# A nanobody against a bacterial tRNA-binding protein

The starting design was a nanobody that sat against its target, a bacterial tRNA-binding protein, using all three CDR loops and part of its framework.

Starting nanobody: QVQLAESGGGLVQAGGSLRLSCAASGRTDSIFFMGWFRQAPGKERDFVAGINILEGKTYYADSVKGRFTITRDNYKNTLYLQMDSLKPEDTAVYYCKGLYWDERLGRELNVWGQGTLVTVSS

Target: MASIDDFQALDIRAGTITASKDFPEAVKPAYQLWIDFGEALGQKKSSAQLTDLYTKEELIGKQVLAVVNFPDRQIAGFRSEVLVLGLYSENGVVLIQPDKQIYNGSKLG

Backbone model:
């Protein structure tokens, strides 16, 4: 059973995707993303399995939600620093986004 | 819906300058991000520079930092790209992109211009 303390232990923030690249070395199809989380957190990198529903180009400028307080994960030569949140569907991973524009670094709660 | 129209491309010598414009029309108040991309022959379309409308924060690809400047005129709904110290590798078709919220569809949409050619000669 999860508690409110478990939820509050996750640091989830909004950020803007500013760069995306193919990630051919990944075991599952993925993009490498660079995401701006504002001045305090800065830019963070993520490996995200978004290739089924998104092109690299259409991702630039989108706001996403990500867990920013997990340990970094090394995937081949790429260090993934945050976990971008998505929903599983039969057609691929669907991004979770703020309903309205919000400042980068805004906290989920 | 939103439409984008680029202008300002042309032929310029290396070391020169050029200014691109992207005029937005339609439901421009729903745009929350605008940016420039470029595609050289035989290459993928690459991000160049962008601006987040809410914060006014600008972003640049490493290859253009210090040489290119993105700005936006809110009254004219026009995005500009000032390109200085141009190099032959900057030769590409430059595309304007916008992200906007479409209230009728209840979703975010990408819109692209048709592109403007920039040729930088040695």
């Amino acid at each position: 059973m999860a508690s409110i303390d478990d939820f509050q232990a996750l640091d989830i923030r909004a950020g803007t995707i500013t760069a995306s690249k193919d990630f051919p070395e990944a075991v599952k199809p993925a993009y490498q993303l660079w995401i701006d989380f504002g001045e305090a957190l800065g830019q963070k990198k993520s490996s995200a399995q978004l290739t089924d529903l998104y092109t690299k180009e259409e991702l630039i400028g989108k706001q996403v939600l990500a867990v920013v307080n997990f340990p970094d994960r090394q995937i081949a030569g790429f260090r993934s620093e945050v976990l971008v949140l998505g929903l599983y569907s039969e057609n691929g991973v669907v991004l979770i986004q703020p309903d309205k524009q919000i400042y980068n670094g805004s906290k989920l709660g | 819906q939103v439409q984008l129209a680029e202008s300002g491309g042309g032929l310029v010598q290396a070391g020169g300058s050029l200014r691109l414009s992207c005029a937005a029309s339609g439901r421009t108040d729903s745009i929350f991000f605008m940016g420039w991309f470029r595609q050289a022959p035989g290459k993928e379309r690459d991000f160049v520079a962008g601006i987040n409308i809410l914060e006014g924060k600008t972003y640049y690809a490493d290859s253009v930092k210090g040489r290119f400047t993105i700005t936006r005129d809110n009254y004219k709904n026009t995005l500009y790209l000032q390109m200085d110290s141009l190099k032959p590798e900057d030769t590409a078709v430059y595309y304007c992109k916008g992200l906007y919220w479409d209230e009728r569809l209840g979703r975010e949409l990408n819109v692209w211009g048709q592109g403007t050619l920039v040729t930088v000669s040695s």

With each chain numbered sequentially, binder Phe33, Phe37 and Phe47 gathered around target Ile60. CDR2 covered target Asp36 and Gln101 through Asn104, while CDR3 lay along target Glu57 through Lys62. Every structure and binding effect here was computed, not measured. Each mutant was made from, and compared with, the best design so far, called the reference.

## 1. p.Phe33Tyr, p.Leu54Phe, p.Leu99Phe

The first mutant enlarged three binder residues. Phe33 had rested on target Ile60 and Gly61, Leu54 on Gln101 through Tyr103, and Leu99 on Gly61 and Lys62. Predicted binding was greatly reduced. No reliable pose emerged, so crowding was only a guess, and no single edit could be blamed.

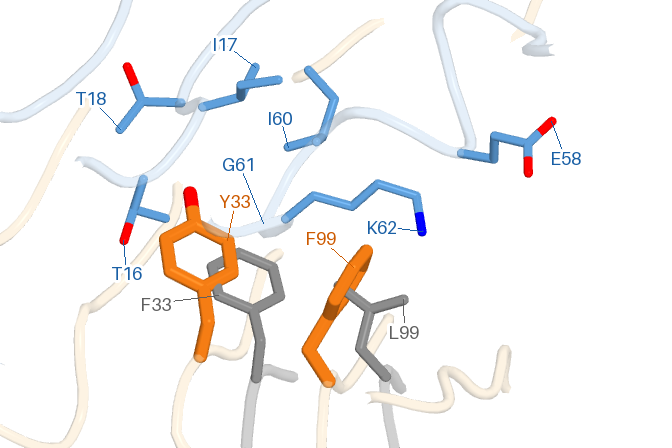
Edits p.Leu99Phe and p.Phe33Tyr are shown near target Ile60 through Lys62, with old side chains gray, new ones orange and target residues blue. Here and below, any dashes link polar atoms that lie close in one sampled model; the text goes by what most predictions agree on, which may be fewer bonds.

## 2. p.Asn52Gln, p.Leu99Gln, p.Asn110Val

Binder Asn52 had grazed target Thr16, Leu99 had covered Gly61 and Lys62, and Asn110 had leaned on Glu58. The mutant was predicted to bind better and became the reference. Gln99 hydrogen-bonded to the backbone of target Ile60, Gln52 made only glancing contacts, and Val110 made no lasting one. Binder Lys97 lost its bond to the target Glu58 backbone. The Gln99 bond plausibly helped, though no edit was isolated.

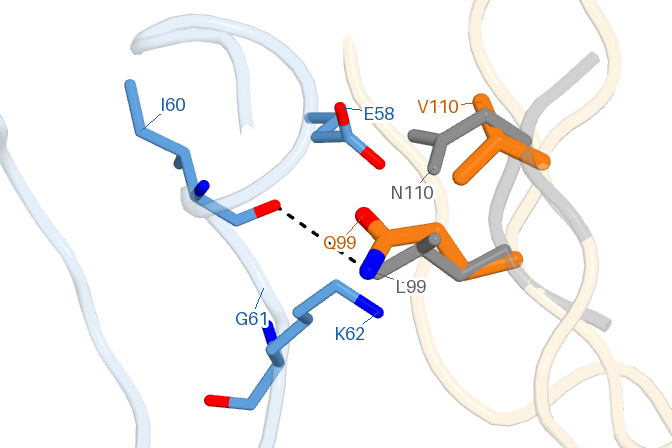
Edits p.Leu99Gln and p.Asn110Val appear beside target Glu58, Ile60 and Gly61.

## 3. p.Phe33Tyr

Binder Phe33, lying against target Gly61, gained a hydroxyl. The calculation disfavored it. Tyrosine still touched Gly61, but binder Gln99 lost its backbone hydrogen bond, suggesting that the hydroxyl disturbed this neighbor.

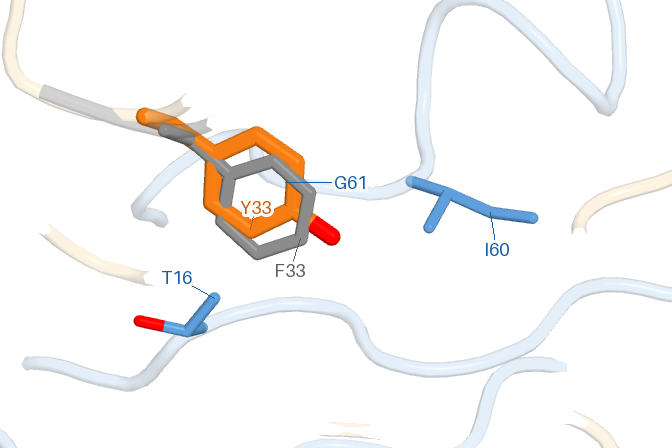
Edit p.Phe33Tyr is shown with target Thr16, Ile60 and Gly61.

## 4. p.Leu54Met

Methionine replaced binder Leu54, which lay across target Gln101, Ile102 and Tyr103. Predicted binding was essentially unchanged, and the reference kept leucine. Methionine met the same residues, probably because its flexible, nonpolar chain could follow the same surface.

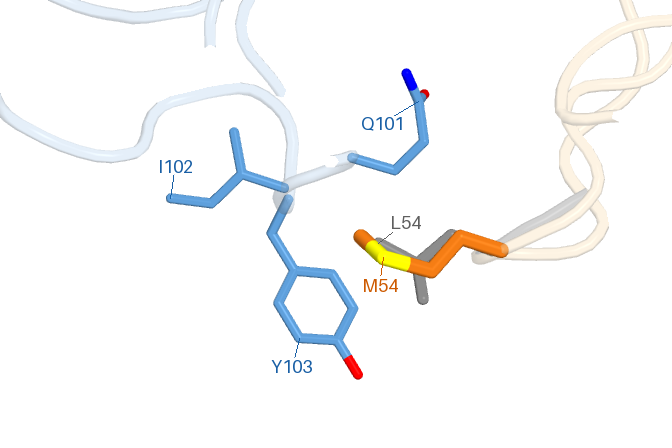
Edit p.Leu54Met faces target Gln101, Ile102 and Tyr103.

## 5. p.Gln52Asn, p.Gln99Leu, p.Glu108Asp

This mutant reverted the binder's loosely engaged Gln52 and backbone-bonded Gln99. It also shortened Glu108, which had paired with target Lys62 and hydrogen-bonded to target Gln97. It was predicted to bind far worse. Asp108 kept the hydrogen bond but not the salt bridge, and Leu99 gave up the Ile60 bond. Those losses apparently outweighed new bonds from binder Asn52 to target Gln101 and from binder Lys97 to target Glu58.

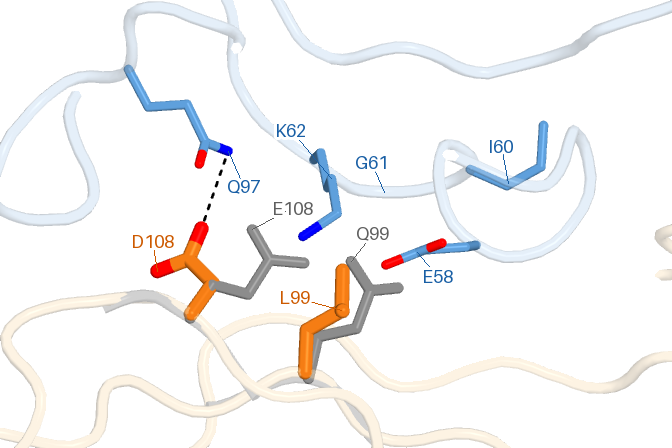
Edits p.Gln99Leu and p.Glu108Asp appear with target Ile60, Lys62 and Gln97.

## 6. p.Glu55Tyr

Binder Glu55 had lain against target Tyr103 and hydrogen-bonded to the Asn104 backbone. Tyrosine there was predicted to be very damaging. It touched target Ile102 and Tyr103, but binder Leu54 lost those contacts, and the backbone bonds from positions 55 and 99 disappeared. The ring seemed to displace its neighbor while removing a polar anchor.

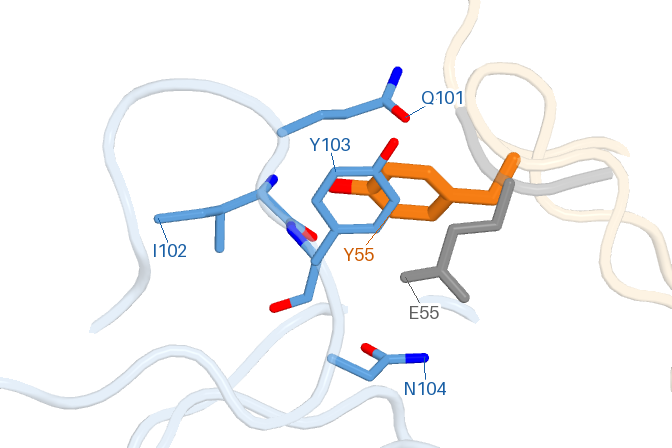
Edit p.Glu55Tyr is drawn against target Gln101 through Asn104.

## 7. p.Phe33Val, p.Gln52His, p.Gln99Tyr

Binder Phe33 and Gln99 had shared target Gly61, while Gln52 had skimmed target Thr16 and nearby residues. The combined replacement was strongly disfavored. It gave no trustworthy pose. Losing both an aromatic ring and a backbone-bonding amide was a possible cause.

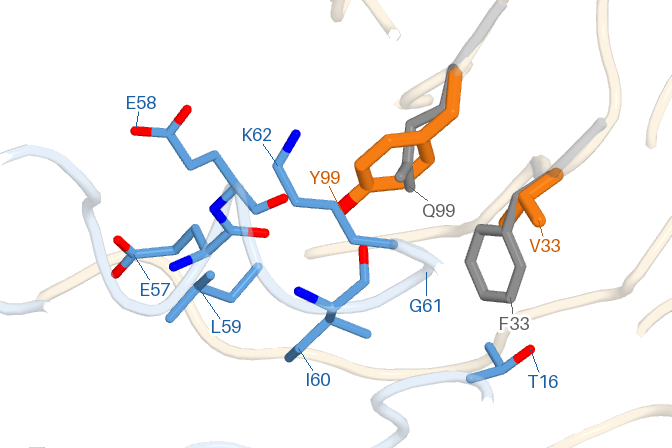
Edits p.Gln99Tyr and p.Phe33Val are overlaid on the earlier pose near target Ile60 and Gly61.

## 8. p.Trp101Phe

Binder Trp101, which only brushed target Gln97 through Gln101, received a smaller ring. The edit was predicted to be harmless, and the reference stayed. Phenylalanine merely grazed target Asp99, suggesting that tryptophan's light contacts had contributed little.

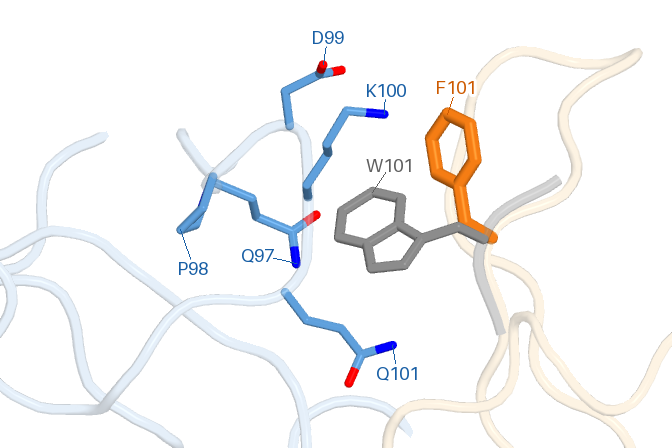
Edit p.Trp101Phe is shown beside target Gln97 through Gln101.

## 9. p.Trp101Asn

The same lightly engaged tryptophan then became a small, polar asparagine. Predicted binding improved, and this became the reference. Binder Asn101 only brushed target Gln101, so contacts did not explain the gain. Since phenylalanine had changed little, shedding poorly buried aromatic bulk may have mattered.

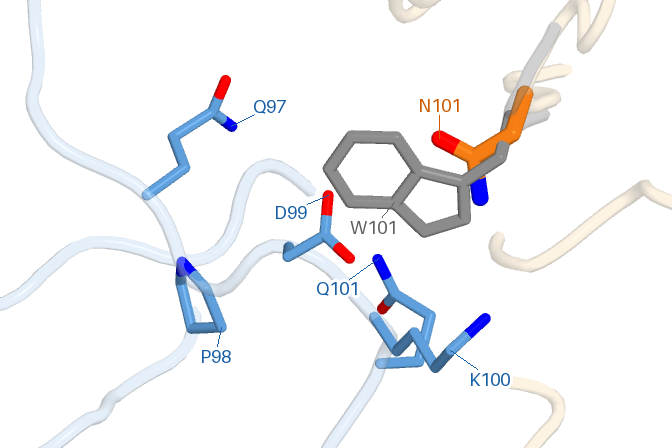
Edit p.Trp101Asn appears alongside target Gln97 through Gln101.

## 10. p.Phe32Tyr

A hydroxyl was added to binder Phe32, which rested on target Gln101. This mutant was predicted to bind worse. The contact persisted, and binder Glu55 even gained a hydrogen bond to target Asn104, leaving the decline unexplained.

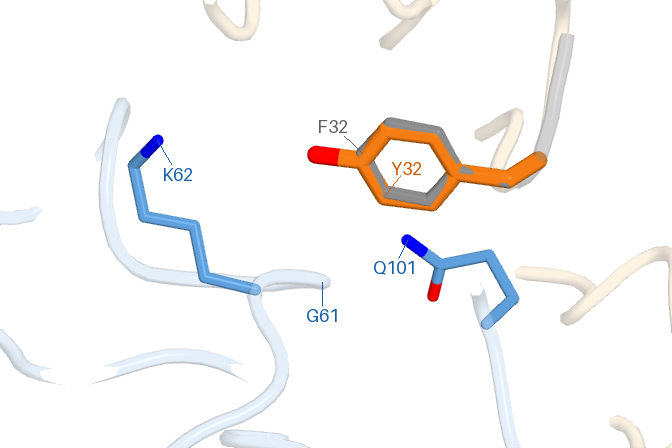
Edit p.Phe32Tyr is drawn with target Gly61, Lys62 and Gln101.

## 11. p.Phe33Ser, p.Gln99Tyr, p.Glu108Asp

Binder Phe33 and Gln99 had engaged target Ile60 and Gly61, and Glu108 had held target Lys62 and Gln97. Together, the edits were predicted to be very harmful. The nanobody could not be placed with confidence, perhaps because packing, backbone bonding and charge pairing were all disturbed at once.

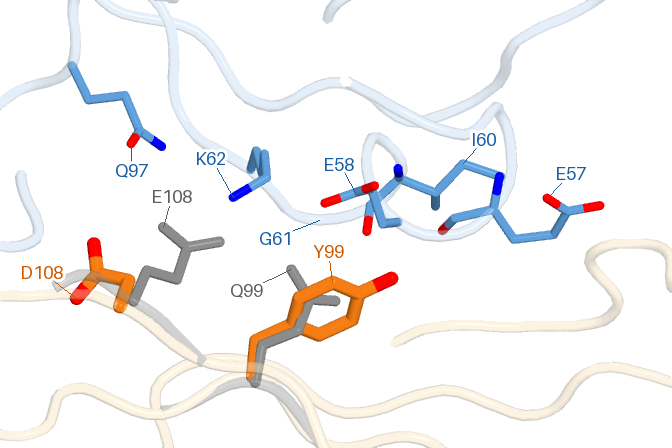
Edits p.Gln99Tyr and p.Glu108Asp are superimposed on the earlier pose near target Ile60, Lys62 and Gln97.

## 12. p.Phe32Met

Methionine took the place of binder Phe32 against target Gln101. It was predicted to be tolerated but was not carried forward. The contact survived, so a ring seemed unnecessary. Elsewhere, binder Gln52, Leu54 and Glu55 gained hydrogen bonds while Glu55 and Gln99 lost theirs to the target backbone, possibly an even trade.

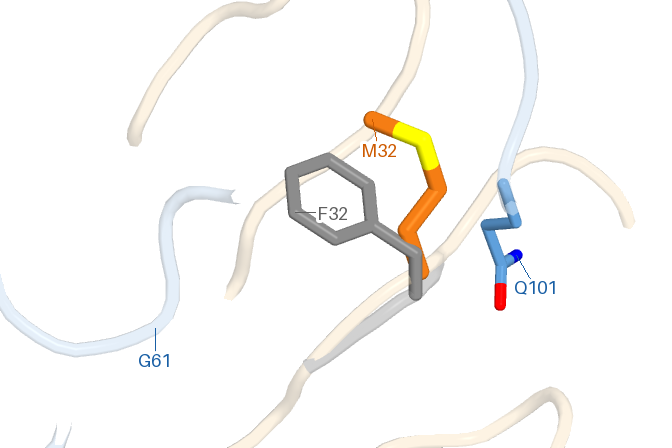
Edit p.Phe32Met is shown near target Gly61 and Gln101.

## 13. p.Tyr59Phe

This edit removed the hydroxyl of binder Tyr59, which sat on target Thr18 and Asp36 and hydrogen-bonded to Asp36 and Asn104. Predicted binding was reduced. Phenylalanine preserved the packing but lost the bonds, a fairly clean indication that this hydroxyl was useful because it had polar partners.

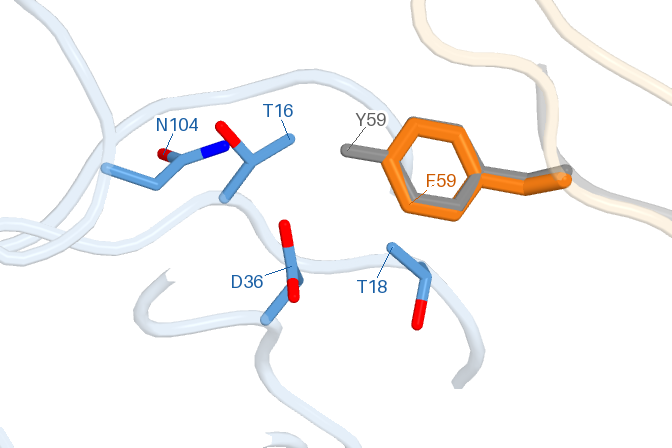
Edit p.Tyr59Phe appears with target Thr18, Asp36 and Asn104.

## 14. p.Gln99Lys

Lysine replaced binder Gln99, which had bonded to the target Ile60 backbone and touched Gly61. The calculation strongly disfavored it. No dependable pose remained to inspect, but a longer, positive side chain may have been repelled by target Lys62 or binder Lys97.

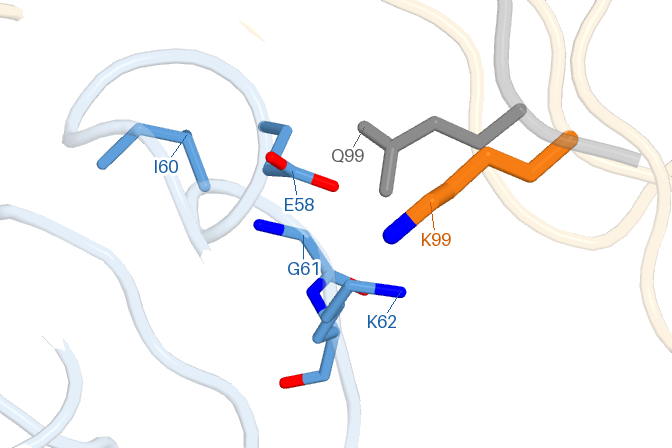
Edit p.Gln99Lys is drawn near target Ile60, Gly61 and Lys62.

## 15. p.Leu54Ile

Binder Leu54, spanning target Gln101 through Tyr103, was exchanged for its isomer. The mutant was predicted to bind worse. Isoleucine touched the same residues, and binder Gln52 gained a bond to target Thr16, but binder Glu55 switched from the backbone of target Asn104 to its side chain. That switch had also occurred in the tolerated mutant 12. Branching close to the backbone, which leucine and methionine lack, was therefore a likelier cause.

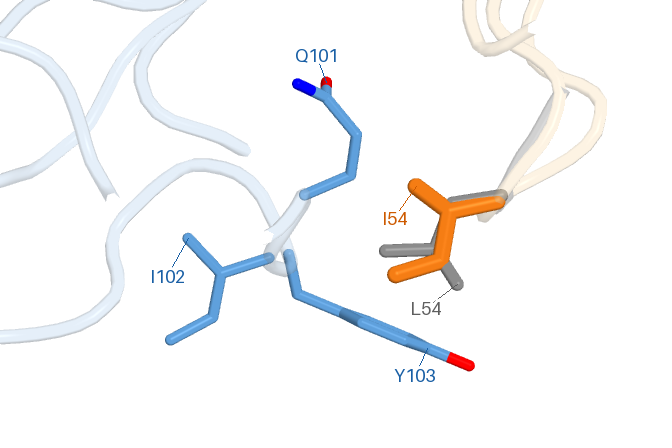
Edit p.Leu54Ile is shown against target Gln101, Ile102 and Tyr103.

## 16. p.Val110Gln

Binder Val110, which scarcely reached target Glu58, became glutamine. The edit was predicted to be advantageous and entered the reference. Gln110 lay against Glu58 and hydrogen-bonded to its backbone, and binder Glu44 no longer sat close to the similarly charged target Glu57. Longer reach with a polar tip probably accounted for the gain, perhaps aided by less repulsion.

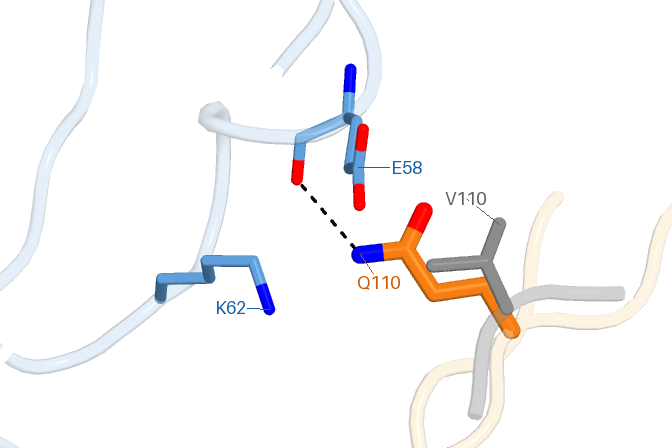
Edit p.Val110Gln appears beside target Glu58 and Lys62.

## 17. p.Phe32Asn, p.Phe33Leu, p.Glu55Lys

Binder Phe32 had contacted target Gln101, Phe33 had covered Ile60 and Gly61, and Glu55 had engaged Tyr103 and Asn104. Predicted binding fell sharply. Without a credible pose, the effect of losing the rings could not be separated from that of reversing the charge.

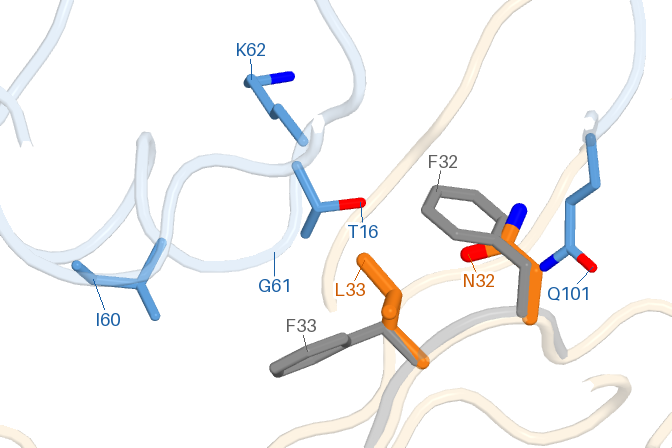
Edits p.Phe33Leu and p.Phe32Asn are overlaid on the earlier pose near target Ile60, Gly61 and Gln101.

## What the target wanted

The best design was mutant 16, which differed from the start by p.Asn52Gln, p.Leu99Gln, p.Trp101Asn and p.Asn110Gln. It was predicted to bind far better than the start, with a confidently modelled interface.

Final nanobody: QVQLAESGGGLVQAGGSLRLSCAASGRTDSIFFMGWFRQAPGKERDFVAGIQILEGKTYYADSVKGRFTITRDNYKNTLYLQMDSLKPEDTAVYYCKGQYNDERLGRELQVWGQGTLVTVSS

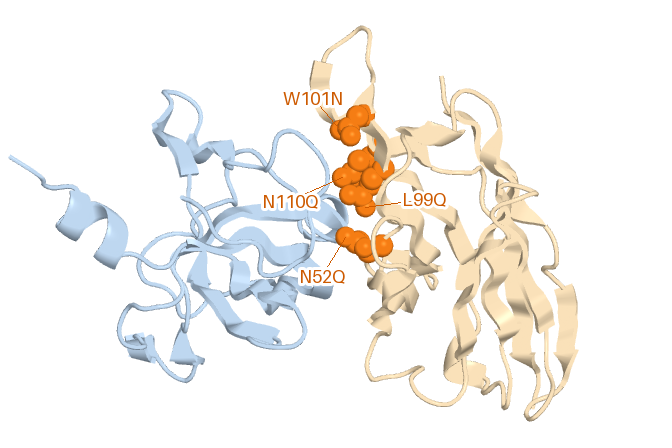
The final complex is shown with the target pale blue, the binder pale orange and side chains that differ from the start as orange spheres.

The predictions favored a binder that surrounded target Ile60 with phenylalanines at 33, 37 and 47 and hydrogen-bonded to the nearby backbone through Lys97, Gln99 and Gln110. Around that center, binder Glu108, Lys57 and Glu44 paired with target Lys62, Asp36 and Lys56, respectively. Positions 37, 44, 47, 57 and 97 were never varied, and 52 and 108 never alone, so their preferences remained less certain.

Along target Gln101 through Asn104, the calculation preferred phenylalanine or methionine at binder position 32, leucine or methionine at 54, glutamate at 55 and tyrosine at 59. At the peripheral binder position 101, small, polar asparagine did better than the aromatic residues tried.

The predictions argued against an added hydroxyl at 32 or 33, early branching at 54, a bulky ring at 55, loss of the hydroxyl at 59 and lysine at 99. Overall, they favored keeping the nonpolar packing intact while reaching the target's exposed backbone with polar side chains of suitable length.